# Reading a Binder Interface on a Single-Stranded DNA-Binding Protein

## The tryptophan strand

The most distinctive residue of this site is a tryptophan, exposed on a strand rich in glycine. The target is the single-stranded DNA-binding protein from an unclassified Cellvibrio, a member of a family that coats and protects single-stranded DNA.

Target sequence: MGNYFAGEGNLGSAPTLSYVPIKNGTEQKPVLKFSVRFNVDKLNQQTNQYEDSGGFWGKVEIWGKRAEIFNDHLVKGARVYVAGSQSQETFTATKGEYAGQERTTTVISADVVAIVPLGIEKIIYAERKGNANGNSGGDSYDYANQQIPHDYADDIPE

The tryptophan is W57. G54, G55 and G58 lie close to it in sequence and have no side chains to shield it. The neighboring strands bring S35, R37, F91 and R103, while the loops contribute G12, S13, K76 and K95. The surface is therefore mixed: flat aromatic and glycine patches, edged by positive charge, with the acidic E51 and D52 to one side.

The binder is a small protein of 91 residues, built from three helices.

Starting design: MSEYEEAVYEIRQFQNSYFDDFIEQTAMVETIEELKDIYEFANDPLNRLMNRVKGTKYEKEFEKILKKIQGKMKKYFDKLVKEYKEEEEEQ

This is the structural model for those sequences.
Amino acid sequence: MGNYFAGEGNLGSAPTLSYVPIKNGTEQKPVLKFSVRFNVDKLNQQTNQYEDSGGFWGKVEIWGKRAEIFNDHLVKGARVYVAGSQSQETFTATKGEYAGQERTTTVISADVVAIVPLGIEKIIYAERKGNANGNSGGDSYDYANQQIPHDYADDIPE
Amino acid sequence: MSEYEEAVYEIRQFQNSYFDDFIEQTAMVETIEELKDIYEFANDPLNRLMNRVKGTKYEKEFEKILKKIQGKMKKYFDKLVKEYKEEEEEQ
């Protein structure tokens, strides 16, 4: 049982990158997990400022090679757009008000995560690969830091 | 009902939902570091709203509501921190 979700919100915590054993432990698949408060901002006509008009918390998972990439770029408080398969996950709470009780939470297996650049001062792109003619006539794209992996195809959810 | 009265009513309803959402989020985390991050994230919007209402006719009402929510969250957060520390000491 699952639905497709699309929404925008802010990370509630720093993401956690982990590796899940697959193929009887001979391989590991990366997964990035983080909580997002999905919300709608509404303009307050008196202050001319946007205010939080309500929302809900969801757990977001990014599987595969993209998990490692987003781990380098997502921080607590970052605003993101998320689209993916929505499901419910059951767990037993171990602490607090619900200790010992079975709880459910919304989990989104993300197909798309896009960073909304609120609070970002500058975005620097890596130099394009596959430029056969070495197009060097424009502005400099000689970045010292070329850390973005080229294996995006492995991030497609199963 | 005046626009002010509607805003106060909505904020009072917001207070109950906001704390309940915080409790739910803290139940989903597994580490004290995640707990601290969730706590900071929950407080940041309230602190910003508090700053925005200063000097307005709404200041006293909003200040009272926001401090009540923050007080509840801090009390609950402190309780959870103790539970995490007690678990560590049992190891």

Every structure and every change in binding described here was computed, not measured, and whether any of these designs really binds is unknown. Each variant was made from the current lead, the best design up to that point, which at first was the starting design.

## Helix positions on the binder

The variant with E24L and F41P, set against the current lead, was predicted to be a weaker binder of the target. It was set aside. Residue 24 sits on the binder's first helix and residue 41 on its second. Neither the lead nor the variant had a predicted placement on the target that could be trusted, so no contacts can be compared. Proline tends to disrupt helices, which may have counted against F41P, but the two swaps were not separated.

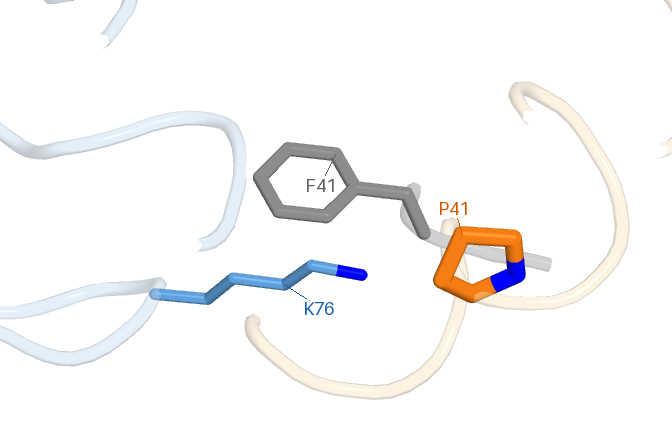
Close-up of F41P with the target's K76 drawn, the old binder laid onto the new pose; the old side chain is gray, the new one orange and the target's residue blue. In every panel, a dashed line is a polar contact in that particular model; only those that persist from model to model count as bonds in the text.

The next variant paired D21L, on the first helix, with F41H, on the second. The effect on affinity was predicted to be detrimental, and the lead stayed as it was. The swaps replaced an acid with a greasy side chain and a large aromatic with a smaller, more polar one. Again the placement was too uncertain for contacts to explain the result.

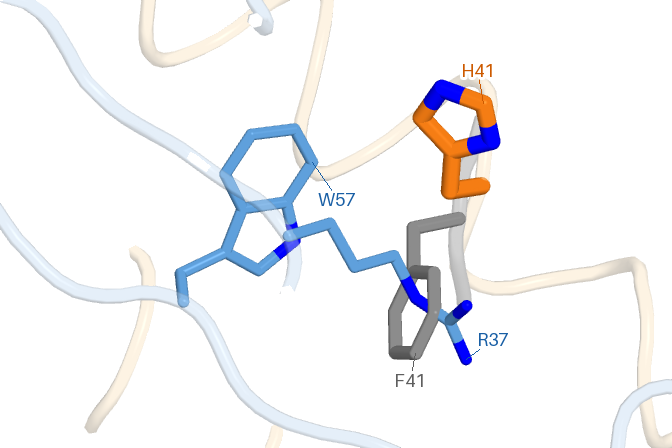
Close-up of F41H with the target's R37 and W57 drawn, the old binder laid onto the new pose.

D37N and Y76N came next, on the second and third helices. Their combined effect on binding was predicted to be unfavorable, so neither was kept. D37N removed a negative charge at nearly constant size, while Y76N removed an aromatic ring. With no dependable placement before or after, the loss cannot be assigned to either.

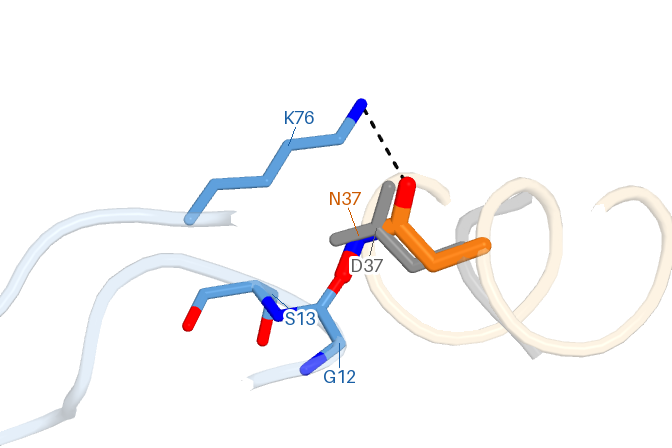
Close-up of D37N with the target's G12, S13 and K76 drawn, the old binder laid onto the new pose.

A single swap followed: variant E3S, near the start of the first helix. Its predicted affinity was about the same as that of the current lead, which was retained. The swap traded a charged side chain for a small polar one. No reliable contact was available at this position, so the structures add nothing to the explanation.

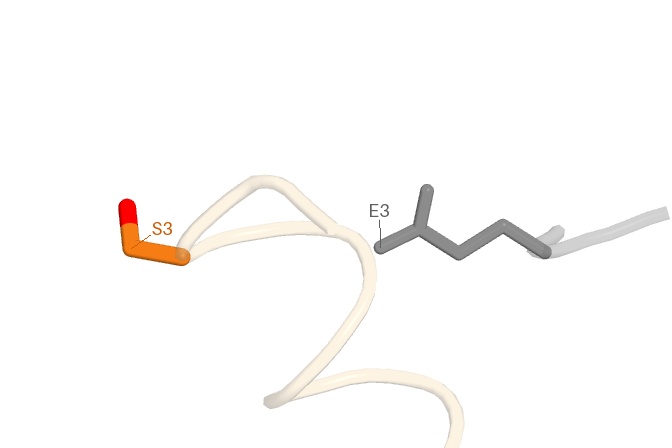
Close-up of E3S, with no target residue close enough to be drawn.

## Around S35 and W57

Q25Y in the binder, compared with the current lead, produced tighter predicted binding, and it became the new lead. Residue 25 is on the first helix. Q25 had no trustworthy placement, whereas Y25 was modelled hydrogen-bonding to the target's S35 and lying against S35, W57 and G58. A tyrosine plausibly suits this patch because its ring can cover the aromatic and glycine surface while its hydroxyl serves a polar neighbor.

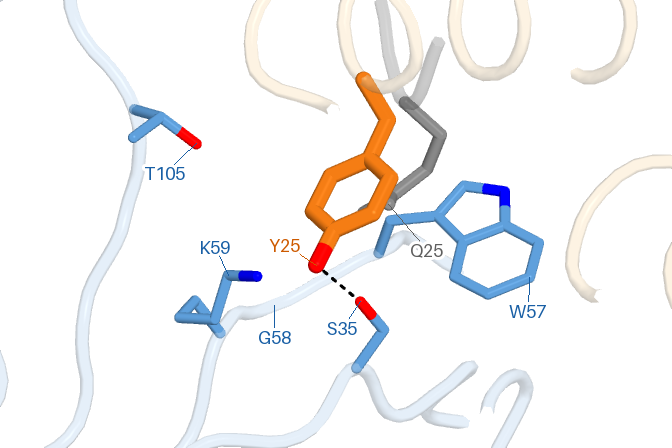
Close-up of Q25Y with the target's S35, W57, G58, K59 and T105 drawn.

The binder bearing E34Y and Y84W was predicted to stick to the target far worse than the current lead, and it was dropped. In the lead, E34 on the second helix hydrogen-bonded to the target's S35 and formed a salt bridge with K59. Y84 on the third helix rested against K95. The variant no longer had a dependable placement. Losing the negative charge opposite K59 may have contributed, but Y84W changed at the same time.

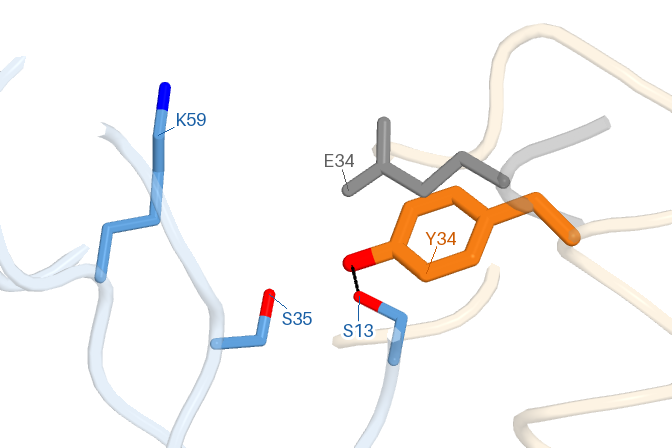
Close-up of E34Y with the target's S13, S35 and K59 drawn.

The variant with F41S and N51D, set against the current lead, was predicted to be a stronger binder of the target. Both swaps were carried forward. F41, on the second helix, had covered the target's N10, L11, G12, R37 and W57. S41 touched only G12, where its side chain hydrogen-bonded to the backbone. Residue 51, on the same helix, had no steady target contact in either form.

Elsewhere, the binder's E3, F14 and L49 gained contacts with Q46, D52 and E51, while D21 lost its salt bridge with R37 and E34 lost its bonds to S35 and K59. A small polar side chain may suit the tight space beside G12, but the mixed gains and losses do not fully explain the improvement, and N51D was not tested apart.

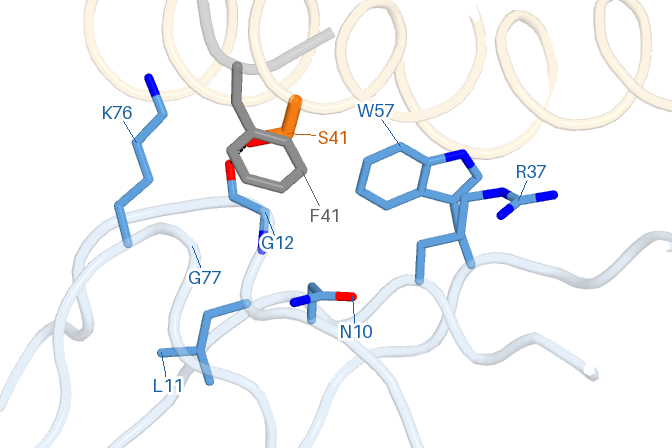
Close-up of F41S with the target's N10, L11, G12, R37, W57, K76 and G77 drawn.

## From R37 across to F91

Next came Y18R, on the first helix, with V29T, in the loop after it. The effect on affinity was predicted to be detrimental, and the lead was unchanged. Y18 had lain against the target's R37. R18 sat near that same positive charge but also formed a salt bridge with D52, and the binder's D21 regained its salt bridge with R37. Residue 29 made no steady contact before or after. The new charge pairs do not explain the decline; the loss of Y25's contact with G58 and A27's contact with F91 may have outweighed them.

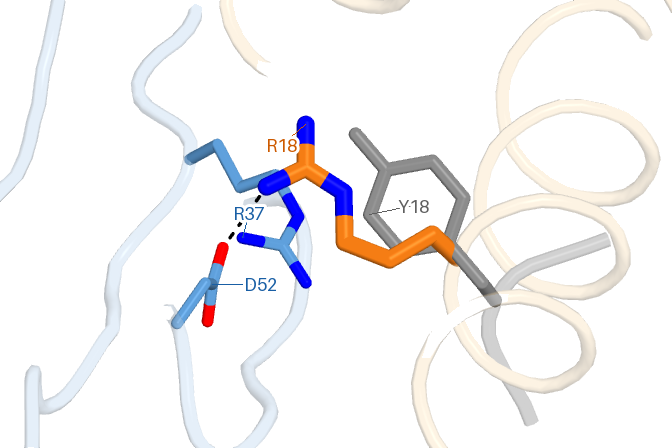
Close-up of Y18R with the target's R37 and D52 drawn.

The effect of A27V on binding was predicted to be unfavorable, and the swap was not kept. A27, on the first helix, had rested against the target's F91. The bulkier V27 touched A93, Y98 and R103 instead, and the binder's F14 lost its contact with D52. The likely problem is size: the space beside F91 seems to suit a very small side chain.

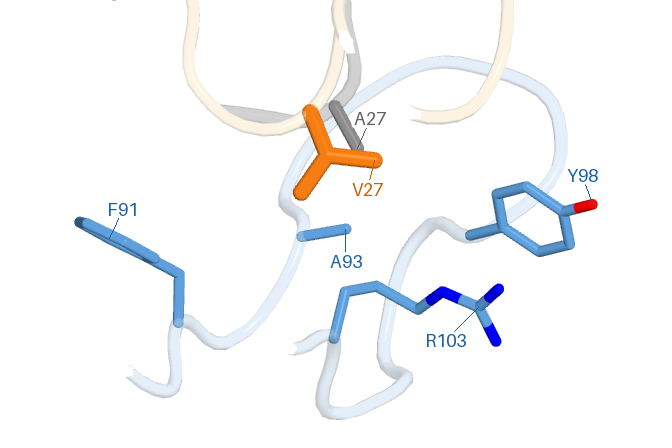
Close-up of A27V with the target's F91, A93, Y98 and R103 drawn.

Variant E34D with F62M had a lower predicted affinity than the current lead, so the lead stood. E34 had only marginal contact with the target's S13 and S35. D34, one carbon shorter, met S13 but not S35, perhaps because it could not reach as far. On the third helix, F62's faint contact with E51 vanished in M62. F14 also lost D52, and D37 lost its hydrogen bond to the backbone of A14. The two swaps cannot be told apart.

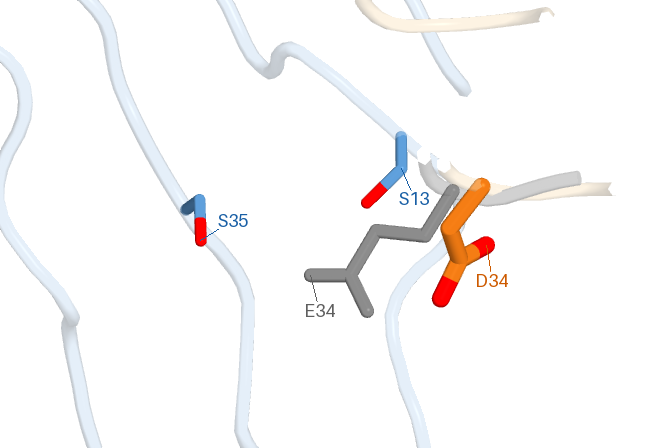
Close-up of E34D with the target's S13 and S35 drawn.

A27K in the binder, compared with the current lead, produced much looser predicted binding, and it was rejected. The position is again the one beside the target's F91. With lysine there, no dependable placement was found. A long, charged side chain is probably a poor replacement for alanine against an aromatic ring.

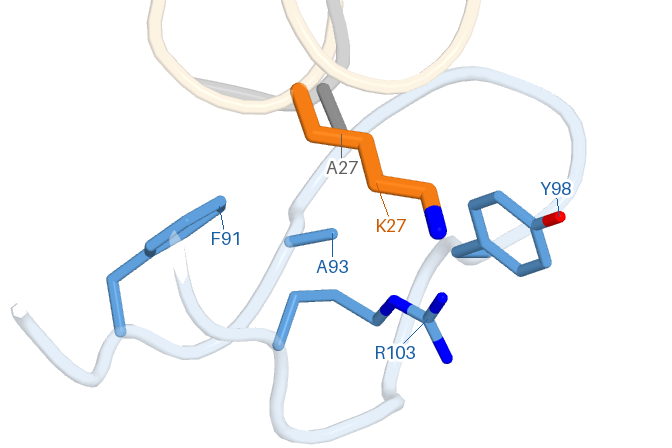
Close-up of A27K with the target's F91, A93, Y98 and R103 drawn, the variant laid onto the earlier design's pose.

The binder bearing Y18R and M28S was predicted to stick to the target far better than the current lead, and it became the new lead. R18 again paired with the target's D52 despite sitting near R37. M28, at the end of the first helix, had covered K59, F91 and T105. S28 kept F91 and T105 and hydrogen-bonded to K59 through both its side chain and its backbone.

The binder's Y25 also gained a hydrogen bond to K59, F14 reached S53, and D21 recovered its salt bridge with R37. Exchanging a greasy side chain for a small polar one beside a lysine may have helped. Y18R had fared worse alongside V29T, so it does not assure a gain by itself, but M28S was never tested alone.

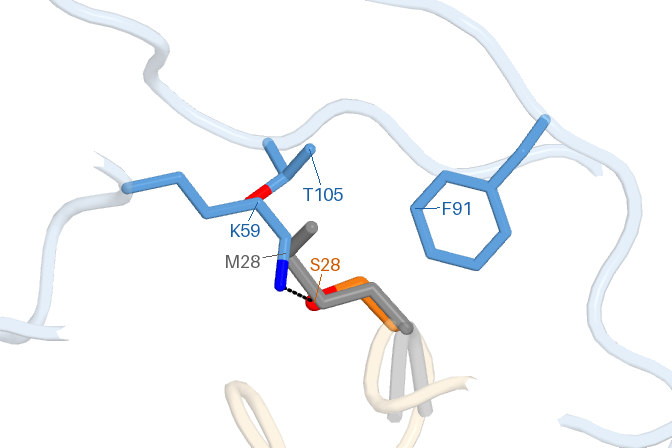
Close-up of M28S with the target's K59, F91 and T105 drawn.

## The charged rim: R37, R103, K76 and K95

The variant with D21F and L80Q, set against the current lead, was predicted to be a far weaker binder of the target. It was discarded. D21, on the first helix, had held a salt bridge with the target's R37, and L80, on the third, had lain against K95. No reliable placement remained. Phenylalanine cannot replace the charge opposite R37, a plausible cost, though L80Q may share the blame.

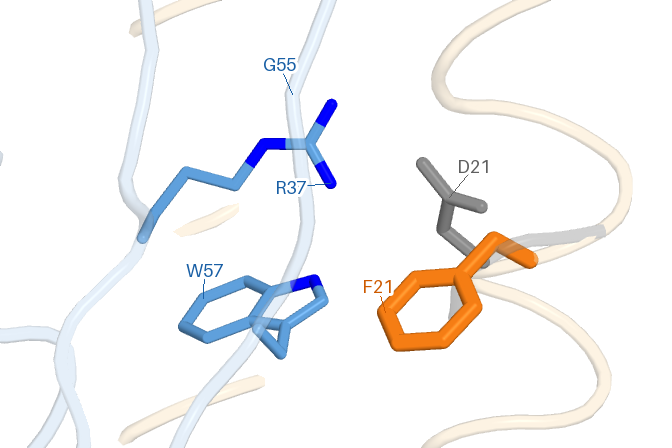
Close-up of D21F with the target's R37, G55 and W57 drawn, the variant laid onto the earlier design's pose.

E24W and D37E were then combined. The effect on affinity was predicted to be strongly detrimental, and the lead was kept. E24 had formed a salt bridge with the target's R103. D37 had formed one with K76, touched S13, and hydrogen-bonded through its side chain to the backbone of A14. The variant lost any dependable placement. E24W removed a useful charge, whereas D37E kept the charge and only lengthened the side chain; their shares remain unresolved.

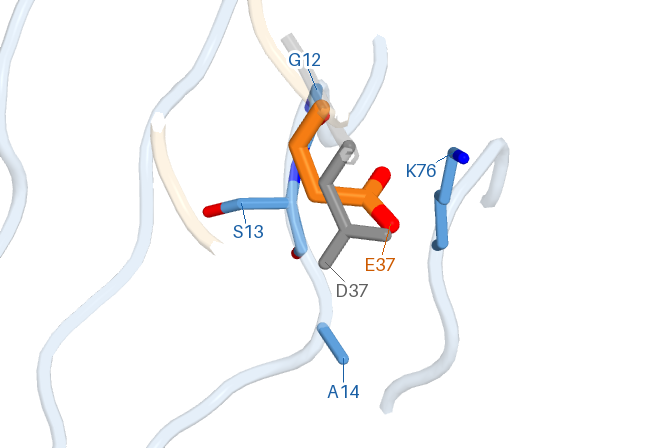
Close-up of D37E with the target's G12, S13, A14 and K76 drawn, the variant laid onto the earlier design's pose.

The effect of E24P with Y76D on binding was predicted to be highly unfavorable, and neither swap was carried forward. E24 again gave up its salt bridge with the target's R103. On the third helix, Y76 had rested against E97 and hydrogen-bonded through its side chain to that residue's backbone. No trustworthy placement survived. Loss of the charge facing R103 may have mattered, but the pair does not isolate it.

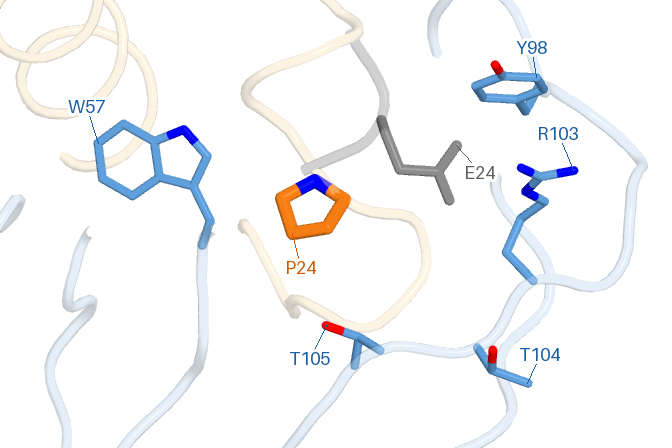
Close-up of E24P with the target's W57, Y98, R103, T104 and T105 drawn, the variant laid onto the earlier design's pose.

Variant D37S, a single swap, had a far lower predicted affinity than the current lead, which therefore stood. S37 hydrogen-bonded through its side chain to the backbone of the target's G12 and touched W57, but the salt bridge with K76 was gone. The whole binder shifted, and the salt bridges from R18 to D52 and from D21 to R37 were lost as well. Serine's lack of charge opposite K76 is the likeliest reason.

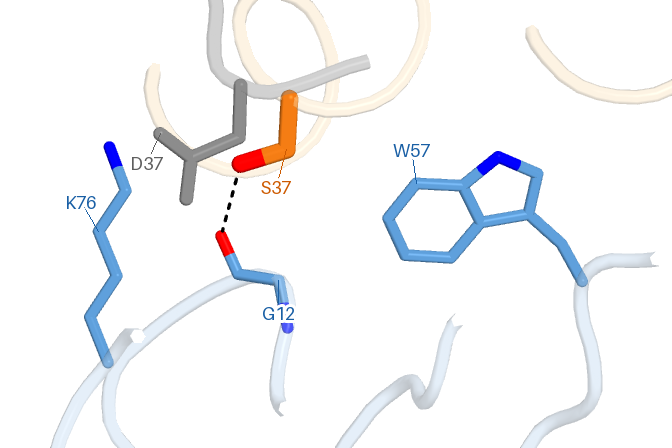
Close-up of D37S with the target's G12, W57 and K76 drawn, the old binder laid onto the new pose.

## What this target wants from a binder

The best design overall was the lead carrying Q25Y, F41S, N51D, Y18R and M28S. It was predicted to bind far better than the starting design, with a confidently modelled interface.

Final design: MSEYEEAVYEIRQFQNSRFDDFIEYTASVETIEELKDIYESANDPLNRLMDRVKGTKYEKEFEKILKKIQGKMKKYFDKLVKEYKEEEEEQ

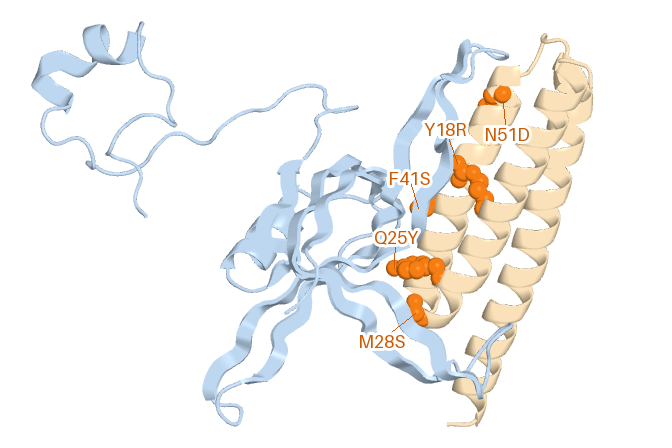
The whole final complex, with the target in pale blue, the binder in pale orange and the side chains that differ from the start as orange spheres.

At the center, the predictions favor a tyrosine at binder position 25, where it covers the target's W57 and G58 and hydrogen-bonds to S35 and K59. This is the clearest gain, since Q25Y was tested alone. Beside F91, position 27 should stay small: valine and lysine each lost ground as single swaps. Serine at 28 looks well suited to K59, and serine at 41 to G12, though each arrived with a partner swap.

Around this center, the predictions favor acids facing the target's positive charges. D37, opposite K76, has the firmest support, because D37S alone was far worse; D37N and D37E also fell short, but in pairs. D21 facing R37 and E24 facing R103 follow the same logic, with every test of them paired. E34, which hydrogen-bonds to S35 in the final model, is also worth keeping, with the same caution. Arginine at 18 can pair with D52, but its outcome depended on its companion.

On the third helix, Y76 at E97 and the L80 and Y84 contacts with K95 merit preservation, though no single swap tested them. Position 3 appears tolerant. The main things to avoid are bulk beside F91 and the loss of negative charge opposite K76.